# Reading a nanobody's interface with Alba

The starting design is a 123-residue nanobody that rests against the helices and adjoining loops of Alba, a DNA/RNA-binding protein from Candidatus Lokiarchaeota.

Target sequence: MSNDDNSKVYIGKKRPMSYVMSAMINLNEGKPVKLLARGRAISRAVDVGEILRNNFAKGATYGEIKISTEEVENKDGSMSNVSAIELEVIPPE

Starting nanobody: QVQLVESGGGLAQAGGSLRLSCAASGRTFIRVDSAWFRQPPGKEREFVAAGIAGGGDTYYADSVKGRFTISRDNAKNTVYLQMNSLKPEDTAVYYCAADFSLEEDEEKEGLYWGQGTQVTVSS

Backbone model:
Amino acid sequence: MSNDDNSKVYIGKKRPMSYVMSAMINLNEGKPVKLLARGRAISRAVDVGEILRNNFAKGATYGEIKISTEEVENKDGSMSNVSAIELEVIPPE
Amino acid sequence: QVQLVESGGGLAQAGGSLRLSCAASGRTFIRVDSAWFRQPPGKEREFVAAGIAGGGDTYYADSVKGRFTISRDNAKNTVYLQMNSLKPEDTAVYYCAADFSLEEDEEKEGLYWGQGTQVTVSS
């Protein structure tokens, strides 16, 4: 059994709505969800959060926002630093 | 520029069916996620159904699961909402929404919305 929960949504290259629907699993149950993104996906994470707050879970707010630097491995084996965000969305009351 | 136009609304009896259509102009639905929302009289707009392109994943609000089906016809560039077993509480203006965001399109945020089509279900 995986230690899987729906509290985290990892933002990749799909369109925002795919991530919005994943986040709604927790939000519909009155549970918060964290949107996790690195690099260019950070803009998409913010878009997902705003689409949630304005349309799907009206009244939701942002909780903890963590911004950091993470190290990633490039295709040639070298390392690069990328910006990262953890954007917590709190369901409406 | 993109326009979404809903059609197929109207008057239905409880237990009846309607099929809503949402046509896009200016862009294709082929690789676009879509959703239906509705606004009942005197209430806020609420989520009804969503369809994710590519994988075929669909999502429904609890109040419509098993009765409504979202689908698409790429040849006609149209998204549908099949509404069966209609109830008076399904009375609302129904809106089509689409996520036309592209990977590099920083000028587009949020969903594109149609103007809505009225559905009225009498008992």

Residues are numbered sequentially along each chain, without an antibody numbering scheme. The binder's CDR1 and CDR3 loops meet target R15 and M17, while CDR2 lies over target M17, S18 and M21. The framework contributes too: binder F37, F47 and W113 cover target N55 and F56 between them, and binder E44 forms a salt bridge with target K58.

Every structure and outcome here comes from computation, and no affinity has been measured. Each mutant is built from the current lead, the best design up to that point, and compared with it. All changes are to the binder.

## The loops around target R15 and M17

What happens to binding if we go with G54D, S101T and E106D? It is predicted to improve greatly. Binder S101 hydrogen-bonds to target R15 through its backbone, and T101 also forms a hydrogen bond with that arginine. Position 54 goes from no steady contact to brushing R15, while 106 has none either way. Extra negative charge near an arginine may help, but no single change can take the credit. All three enter the current lead.

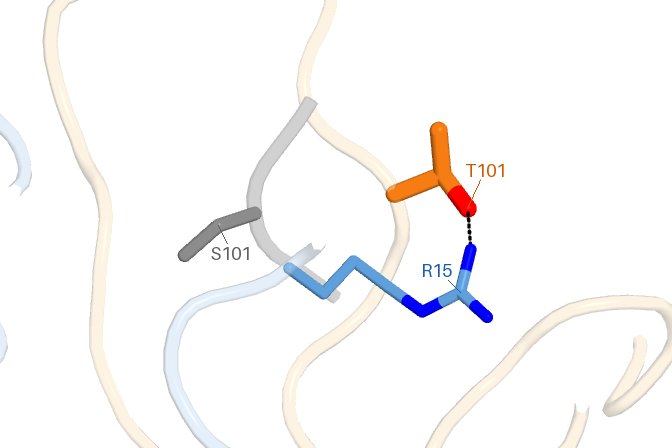
S101T beside target R15, with the old binder laid onto the new pose, the old side chain gray, the new one orange and the target blue. Each close-up shows one of several predicted models, with close polar atoms joined by dashes; the discussion ignores those that don't recur across predictions.

Could you tell me whether D33E, A50R and A98W tend to improve or spoil binding? They spoil it badly in the prediction, which finds no reliable pose. In the lead, binder D33 forms a salt bridge with target R15, A50 rests on target M21 and A98 grazes target M17. All three replacements are larger, so crowding is plausible. The lead stays.

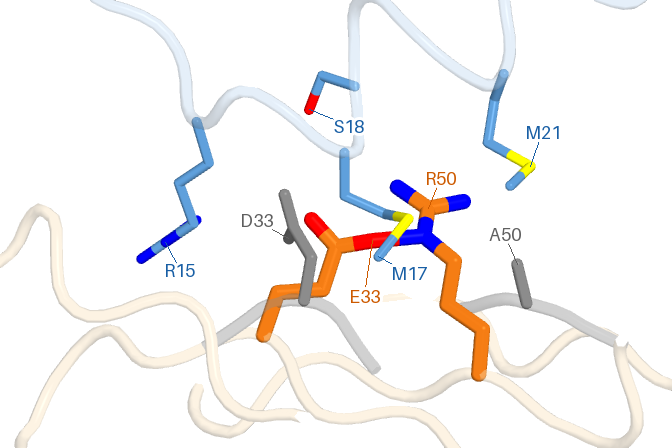
D33E and A50R with target R15, M17, S18 and M21.

What do R31W, D99V and T101D do to affinity? They reduce the predicted affinity sharply, leaving no dependable pose. Binder R31 and T101 both hydrogen-bond to target R15 in the lead. D99 does more, pairing with the charge of R15, packing along target R15 to M17 and hydrogen-bonding to the M17 backbone. Valine's side chain cannot supply those polar contacts, which makes D99V a suspect.

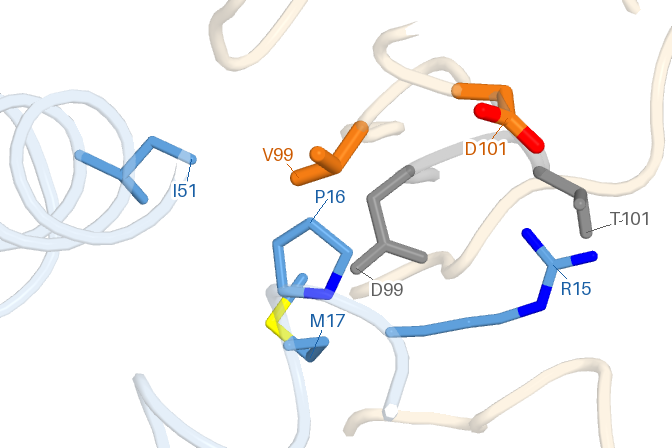
D99V and T101D with target R15, P16, M17 and I51.

How does binding respond to D33R, F100Q and E104T? It is predicted to get much weaker, and the complex cannot be placed with confidence. Binder F100 only skims target R15, and E104 has no steady partner. D33R turns the charge facing R15 from negative to positive, so repulsion may contribute.

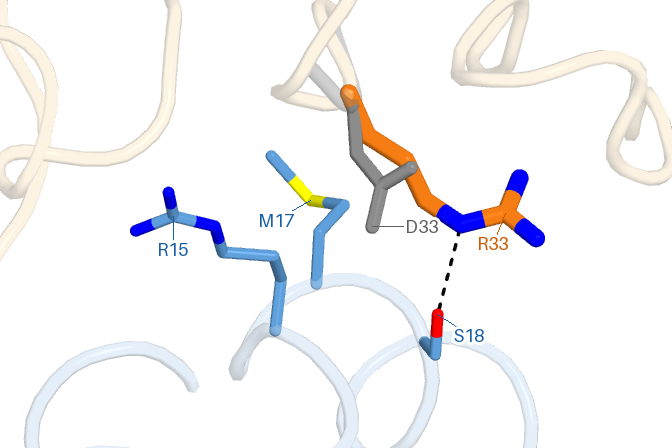
D33R with target R15, M17 and S18.

Would D33Q, D99I and L111V help or hurt? They hurt modelled binding considerably, and the pose shifts. Binder Q33 takes over the hydrogen bond to the target M17 backbone, while I99 merely packs on M17, and both salt bridges to target R15 vanish. Position 111 moves from target I51 to N55. Some new packing appears around target P16 and M17, apparently too little to offset losses that include binder E44's bridge to target K58.

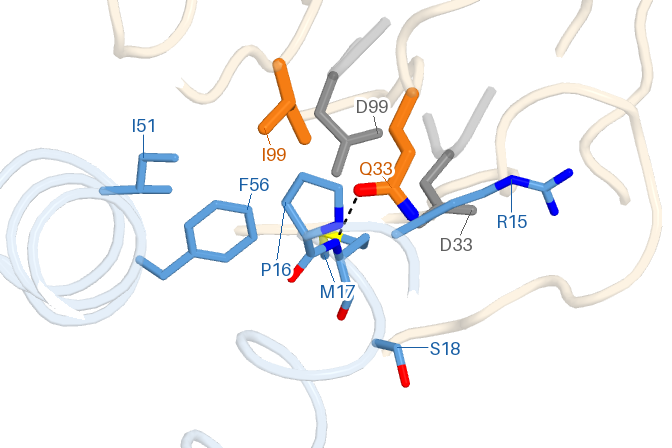
D33Q and D99I with target R15, P16, M17, S18, I51 and F56.

And what do T101E and L111T do to affinity? The prediction drops steeply, with no trustworthy pose. Binder T101 hydrogen-bonds to target R15 in the lead, and L111 lies against target I51. Threonine is shorter and more polar than leucine, so it may cover that hydrophobic neighbor poorly, though the two changes cannot be separated.

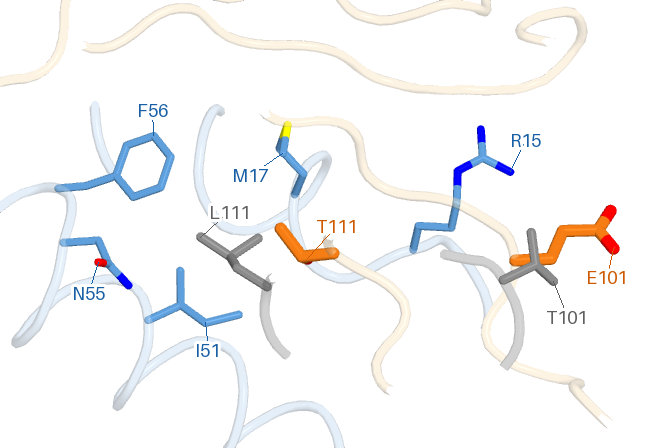
L111T and T101E with target R15, M17, I51, N55 and F56.

What happens if we go with D33Q, D99V and E109Q? Computed binding weakens greatly, and no convincing pose emerges. Each change removes a charge that forms a salt bridge in the lead: binder D33 and D99 with target R15, and binder E109 with target R44. Relieving E109's possible repulsion from target D47 does not appear to compensate.

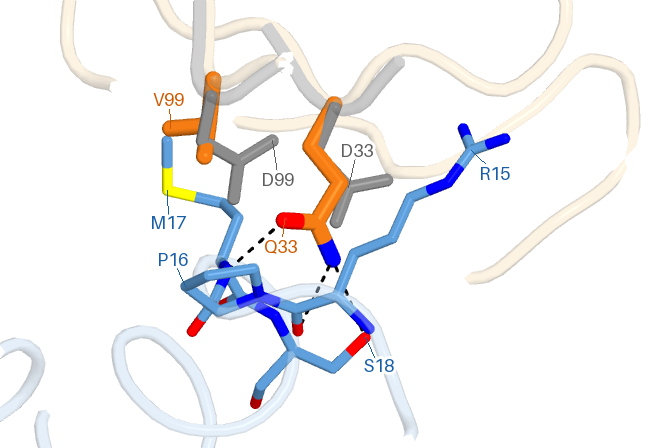
D33Q and D99V with target R15, P16, M17 and S18.

## CDR2 and the rim of the site

Do D33R, I52F and Y59S tend to improve binding or spoil it? They are predicted to spoil it severely, without a settled pose. Arginine again replaces the partner of target R15. Meanwhile, binder I52, which packs on target M17, grows bulkier, and Y59 loses the ring that lies on target M21. Any of these could unsettle the fit, and the lead is unchanged.

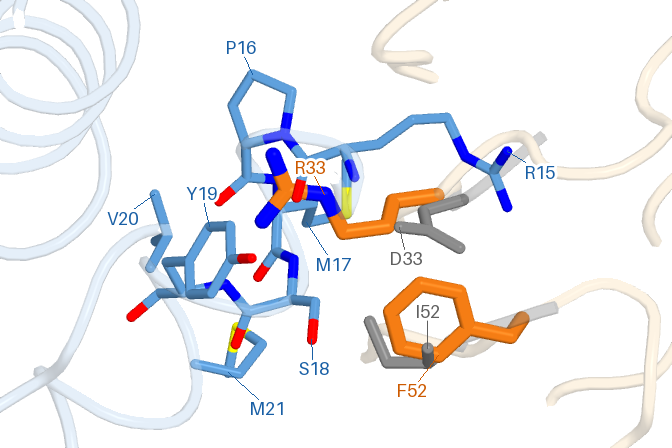
D33R and I52F, laid onto the earlier design's pose, with target R15 through M21.

What do V32T, E109K and G110L do to affinity? They leave the prediction about where it was. Binder position 32 grazes target R15 before and after. K109 has no steady contact, giving up both the bridge to target R44 and the like-charge approach to target D47. L110 packs on target D47 and I51, where glycine hardly reached, but binder D99 slips off target P16. Gains and losses may cancel, and the changes are not kept.

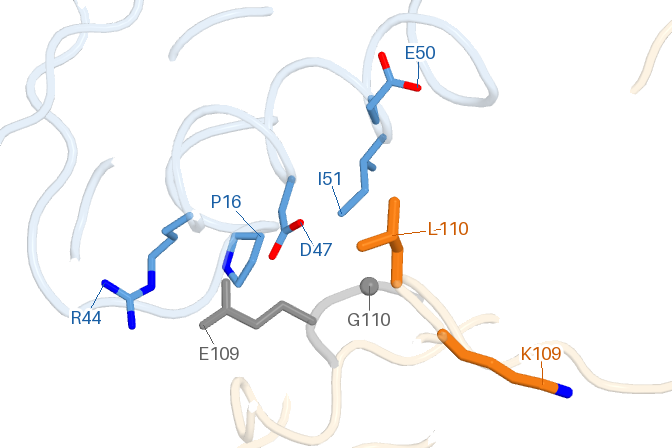
G110L and E109K with target P16, R44, D47, E50 and I51.

## CDR1 and CDR3 at the start of the target helix

What becomes of binding with D33N and D57S? It is predicted to improve. Binder N33 gives up aspartate's salt bridge with target R15, keeps its packing on target M17 and gains a hydrogen bond to target S18. Position 57 has no steady contact in either form, and binder I52 leaves M17. Position 33 evidently need not be charged, and a short amide may suit the serine hydroxyl. Both changes join the current lead.

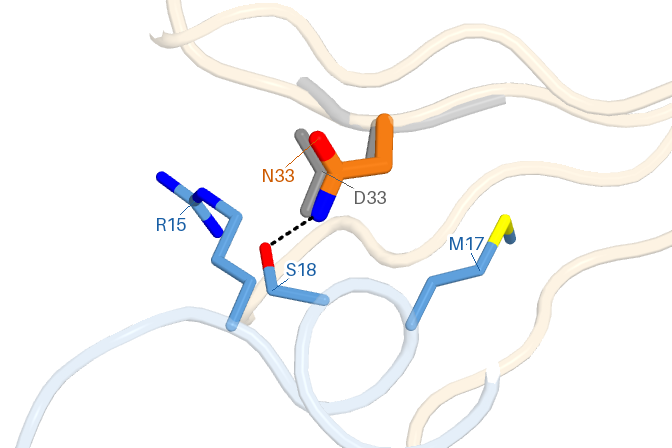
D33N with target R15, M17 and S18.

Are R31F and D99Y likely to help or harm? They do great harm to predicted binding, and no reliable pose remains. Binder R31 contacts target R15 through its backbone, which a substitution could preserve. D99, however, fits closely along target R15, P16 and M17, and a large ring probably cannot reproduce its hydrogen bond to the M17 backbone.

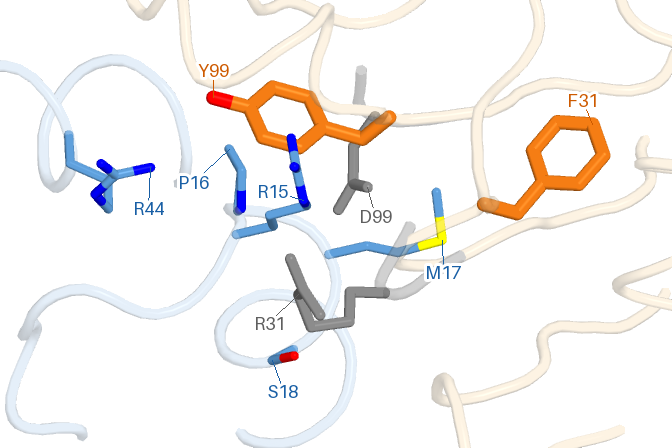
D99Y and R31F, laid onto the earlier design's pose, with target R15 through S18 and R44.

What do R31D and T101V do to affinity? They raise it, according to the prediction. Binder T101 only brushes target R15 in this lead, whereas the similarly shaped V101 packs against it, as an arginine's hydrocarbon stem allows. D31 loses the backbone hydrogen bond to R15 and makes only glancing contact, but binder R27 no longer sits close to that like charge. Better packing and less positive charge could both contribute. This mutant becomes the current lead.

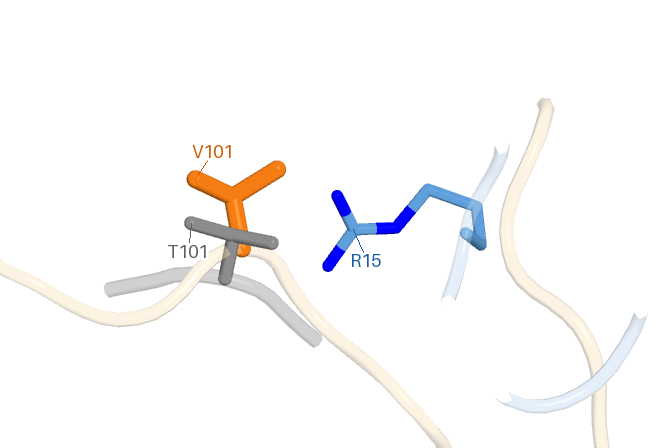
T101V beside target R15.

## The patch around target M21, F56 and I51

What happens to binding with D31T and Y59F? It is predicted to get weaker. Binder T31 gains hydrogen bonds to target R15, and F59 rests on target M21 as tyrosine did. However, binder V101 loses its packing on R15, and binder E109 comes close to the like charge of target D47. Those costs, or the missing charge at 31, may outweigh the new bonds. The lead stays.

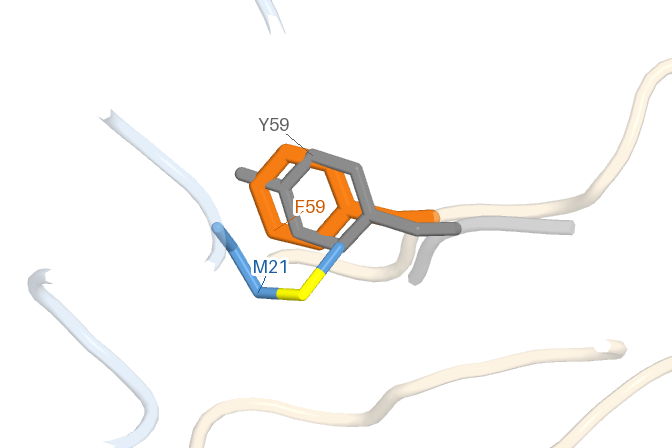
Y59F beside target M21.

Would D31M, Y59F and F100W improve binding or spoil it? They spoil modelled binding by a wide margin. Binder M31 has no steady contact, F59 stays on target M21, and W100 keeps phenylalanine's backbone hydrogen bond to target R15. Binder D99 loses target P16, while I52 regains target M17 and E109 moves from target E50 toward P16 and R44. These contacts do not explain so large a drop.

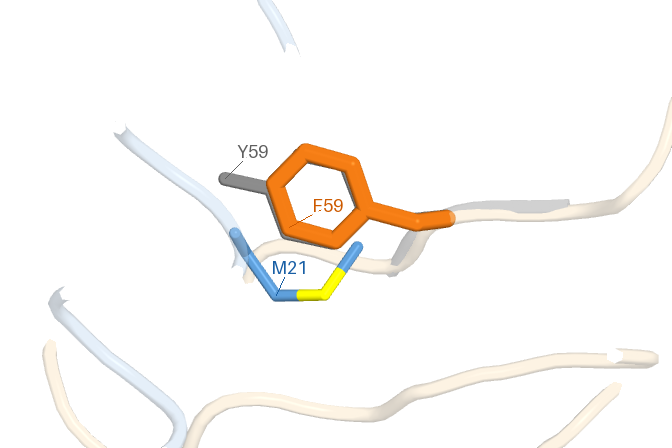
Y59F with target M21.

What do A50F, Y59F and V101E do to affinity? The predicted affinity is essentially unchanged. Binder A50 packs only on target M21, while F50 also reaches target M17, V20 and F56. F59 extends from M21 to target M24 and N28, and E101 trades packing on target R15 for a salt bridge. A ring can therefore fit at 50, and glutamate is tolerable at 101 in this combination. The added contacts bring no net gain, so the lead stands.

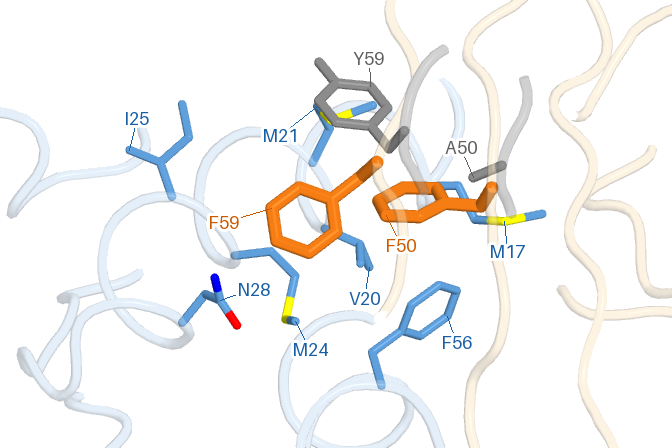
A50F and Y59F with target M17, V20, M21, M24, I25, N28 and F56.

How does binding fare with D31N and A50R? It is predicted to weaken drastically, with no dependable pose. D31N removes a negative charge near target R15, and A50R puts a positive one where alanine meets target M21. Since phenylalanine fits at 50, burying a charge seems a likelier problem than size alone.

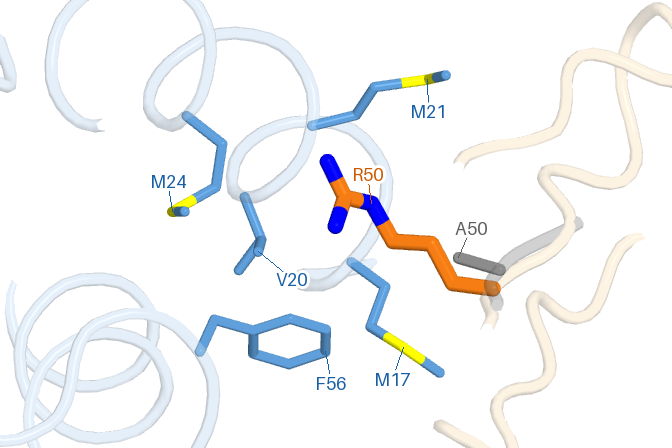
A50R with target M17, V20, M21, M24 and F56.

Do A50I and L111T tend to help or hurt? They hurt computed binding a great deal. Binder I50 spreads from target M21 to M17 and F56, and nearby residues gain packing too. Yet T111 only grazes target M17 and I51, where leucine packed on I51. Every mutant that shortens L111 fares poorly, which points to that loss, although branched isoleucine may also fit awkwardly.

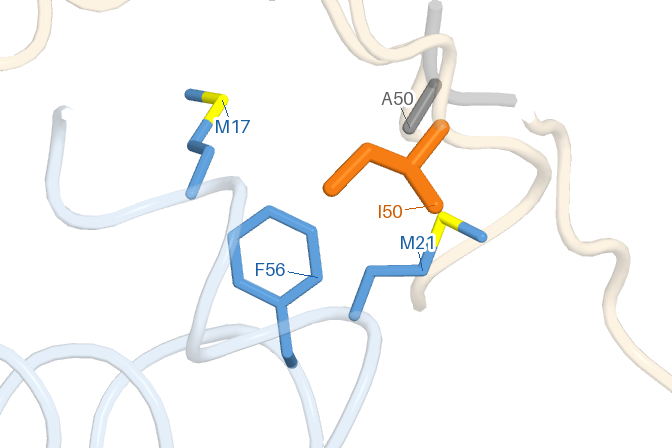
A50I with target M17, M21 and F56.

What do A50D, A97V and F100V do to affinity? They lower the prediction sharply, and no pose is convincing. Binder A50D brings charge to the nonpolar surface of target M21. A97V adds bulk beside target M17, and F100V alters a residue whose backbone bonds to target R15. The result fits a dislike of charge at 50 without isolating it.

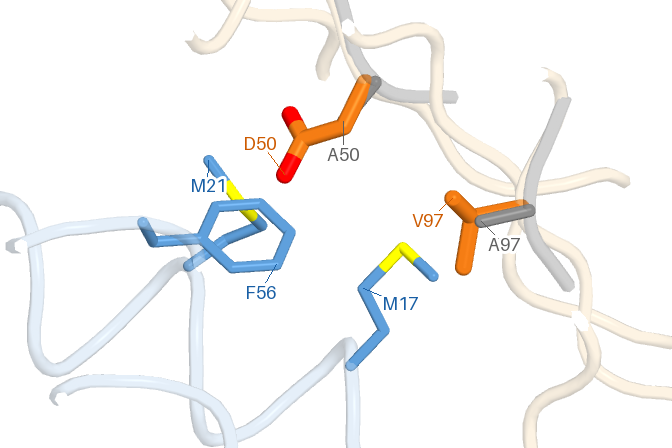
A50D and A97V, laid onto the earlier design's pose, with target M17, M21 and F56.

What happens if we go with A98P and L111E? Predicted binding gets far weaker, again without a reliable pose. Binder A98 only skims target M17, but proline may distort the base of CDR3. Glutamate at 111 replaces the hydrophobic partner of target I51 with a charge. Neither change is kept.

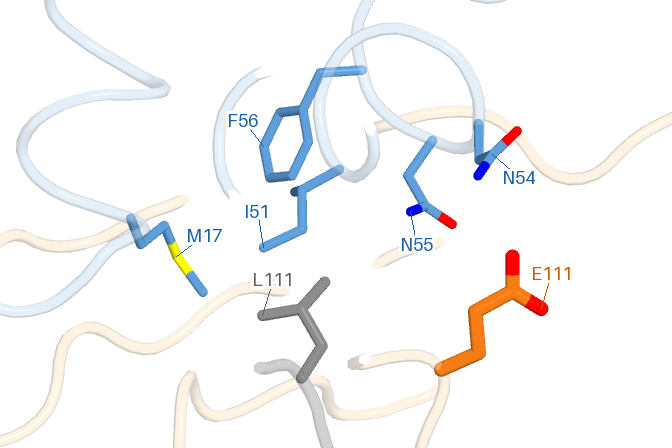
L111E, laid onto the earlier design's pose, with target M17, I51, N54, N55 and F56.

## What this target asks of a binder

The best design is the lead formed by R31D and T101V. Relative to the start it carries R31D, D33N, G54D, D57S, S101V and E106D. Its predicted binding is far better, and its interface is modelled with confidence.

Final nanobody: QVQLVESGGGLAQAGGSLRLSCAASGRTFIDVNSAWFRQPPGKEREFVAAGIADGGSTYYADSVKGRFTISRDNAKNTVYLQMNSLKPEDTAVYYCAADFVLEEDDEKEGLYWGQGTQVTVSS

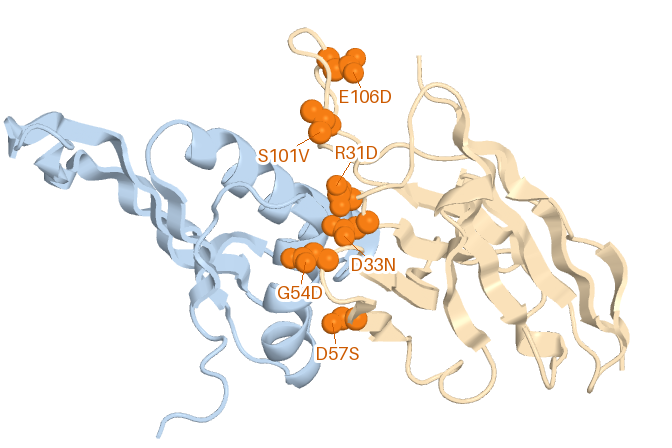
The whole final complex, with the target pale blue, the binder pale orange and side chains that differ from the start as orange spheres.

Around target R15 to S18, the predictions favor compact side chains. Binder D99 lies along R15 to M17 and bonds to the M17 backbone, and every mutant replacing it fares far worse. The favored neighbors are asparagine at 33 for target S18, valine at 101 for packing on R15, aspartate at 31 and the original F100.

Over the hydrophobic patch, they favor leucine at binder 111 against target I51, with A50, I52 and an aromatic residue at 59 against target M21. The framework completes the interface, with binder F37, F47 and W113 on target N55 and F56, and E44 and R45 reaching target K58, though these positions are never varied.

Because the changes come in groups, the warnings are inferences. The predictions argue against replacing binder D99, putting a long side chain at 33, placing charge at 50, or making 111 shorter or polar. They also give little reason to add contacts for their own sake: this target appears to reward close fit around R15 and M17, with its hydrophobic patch kept covered.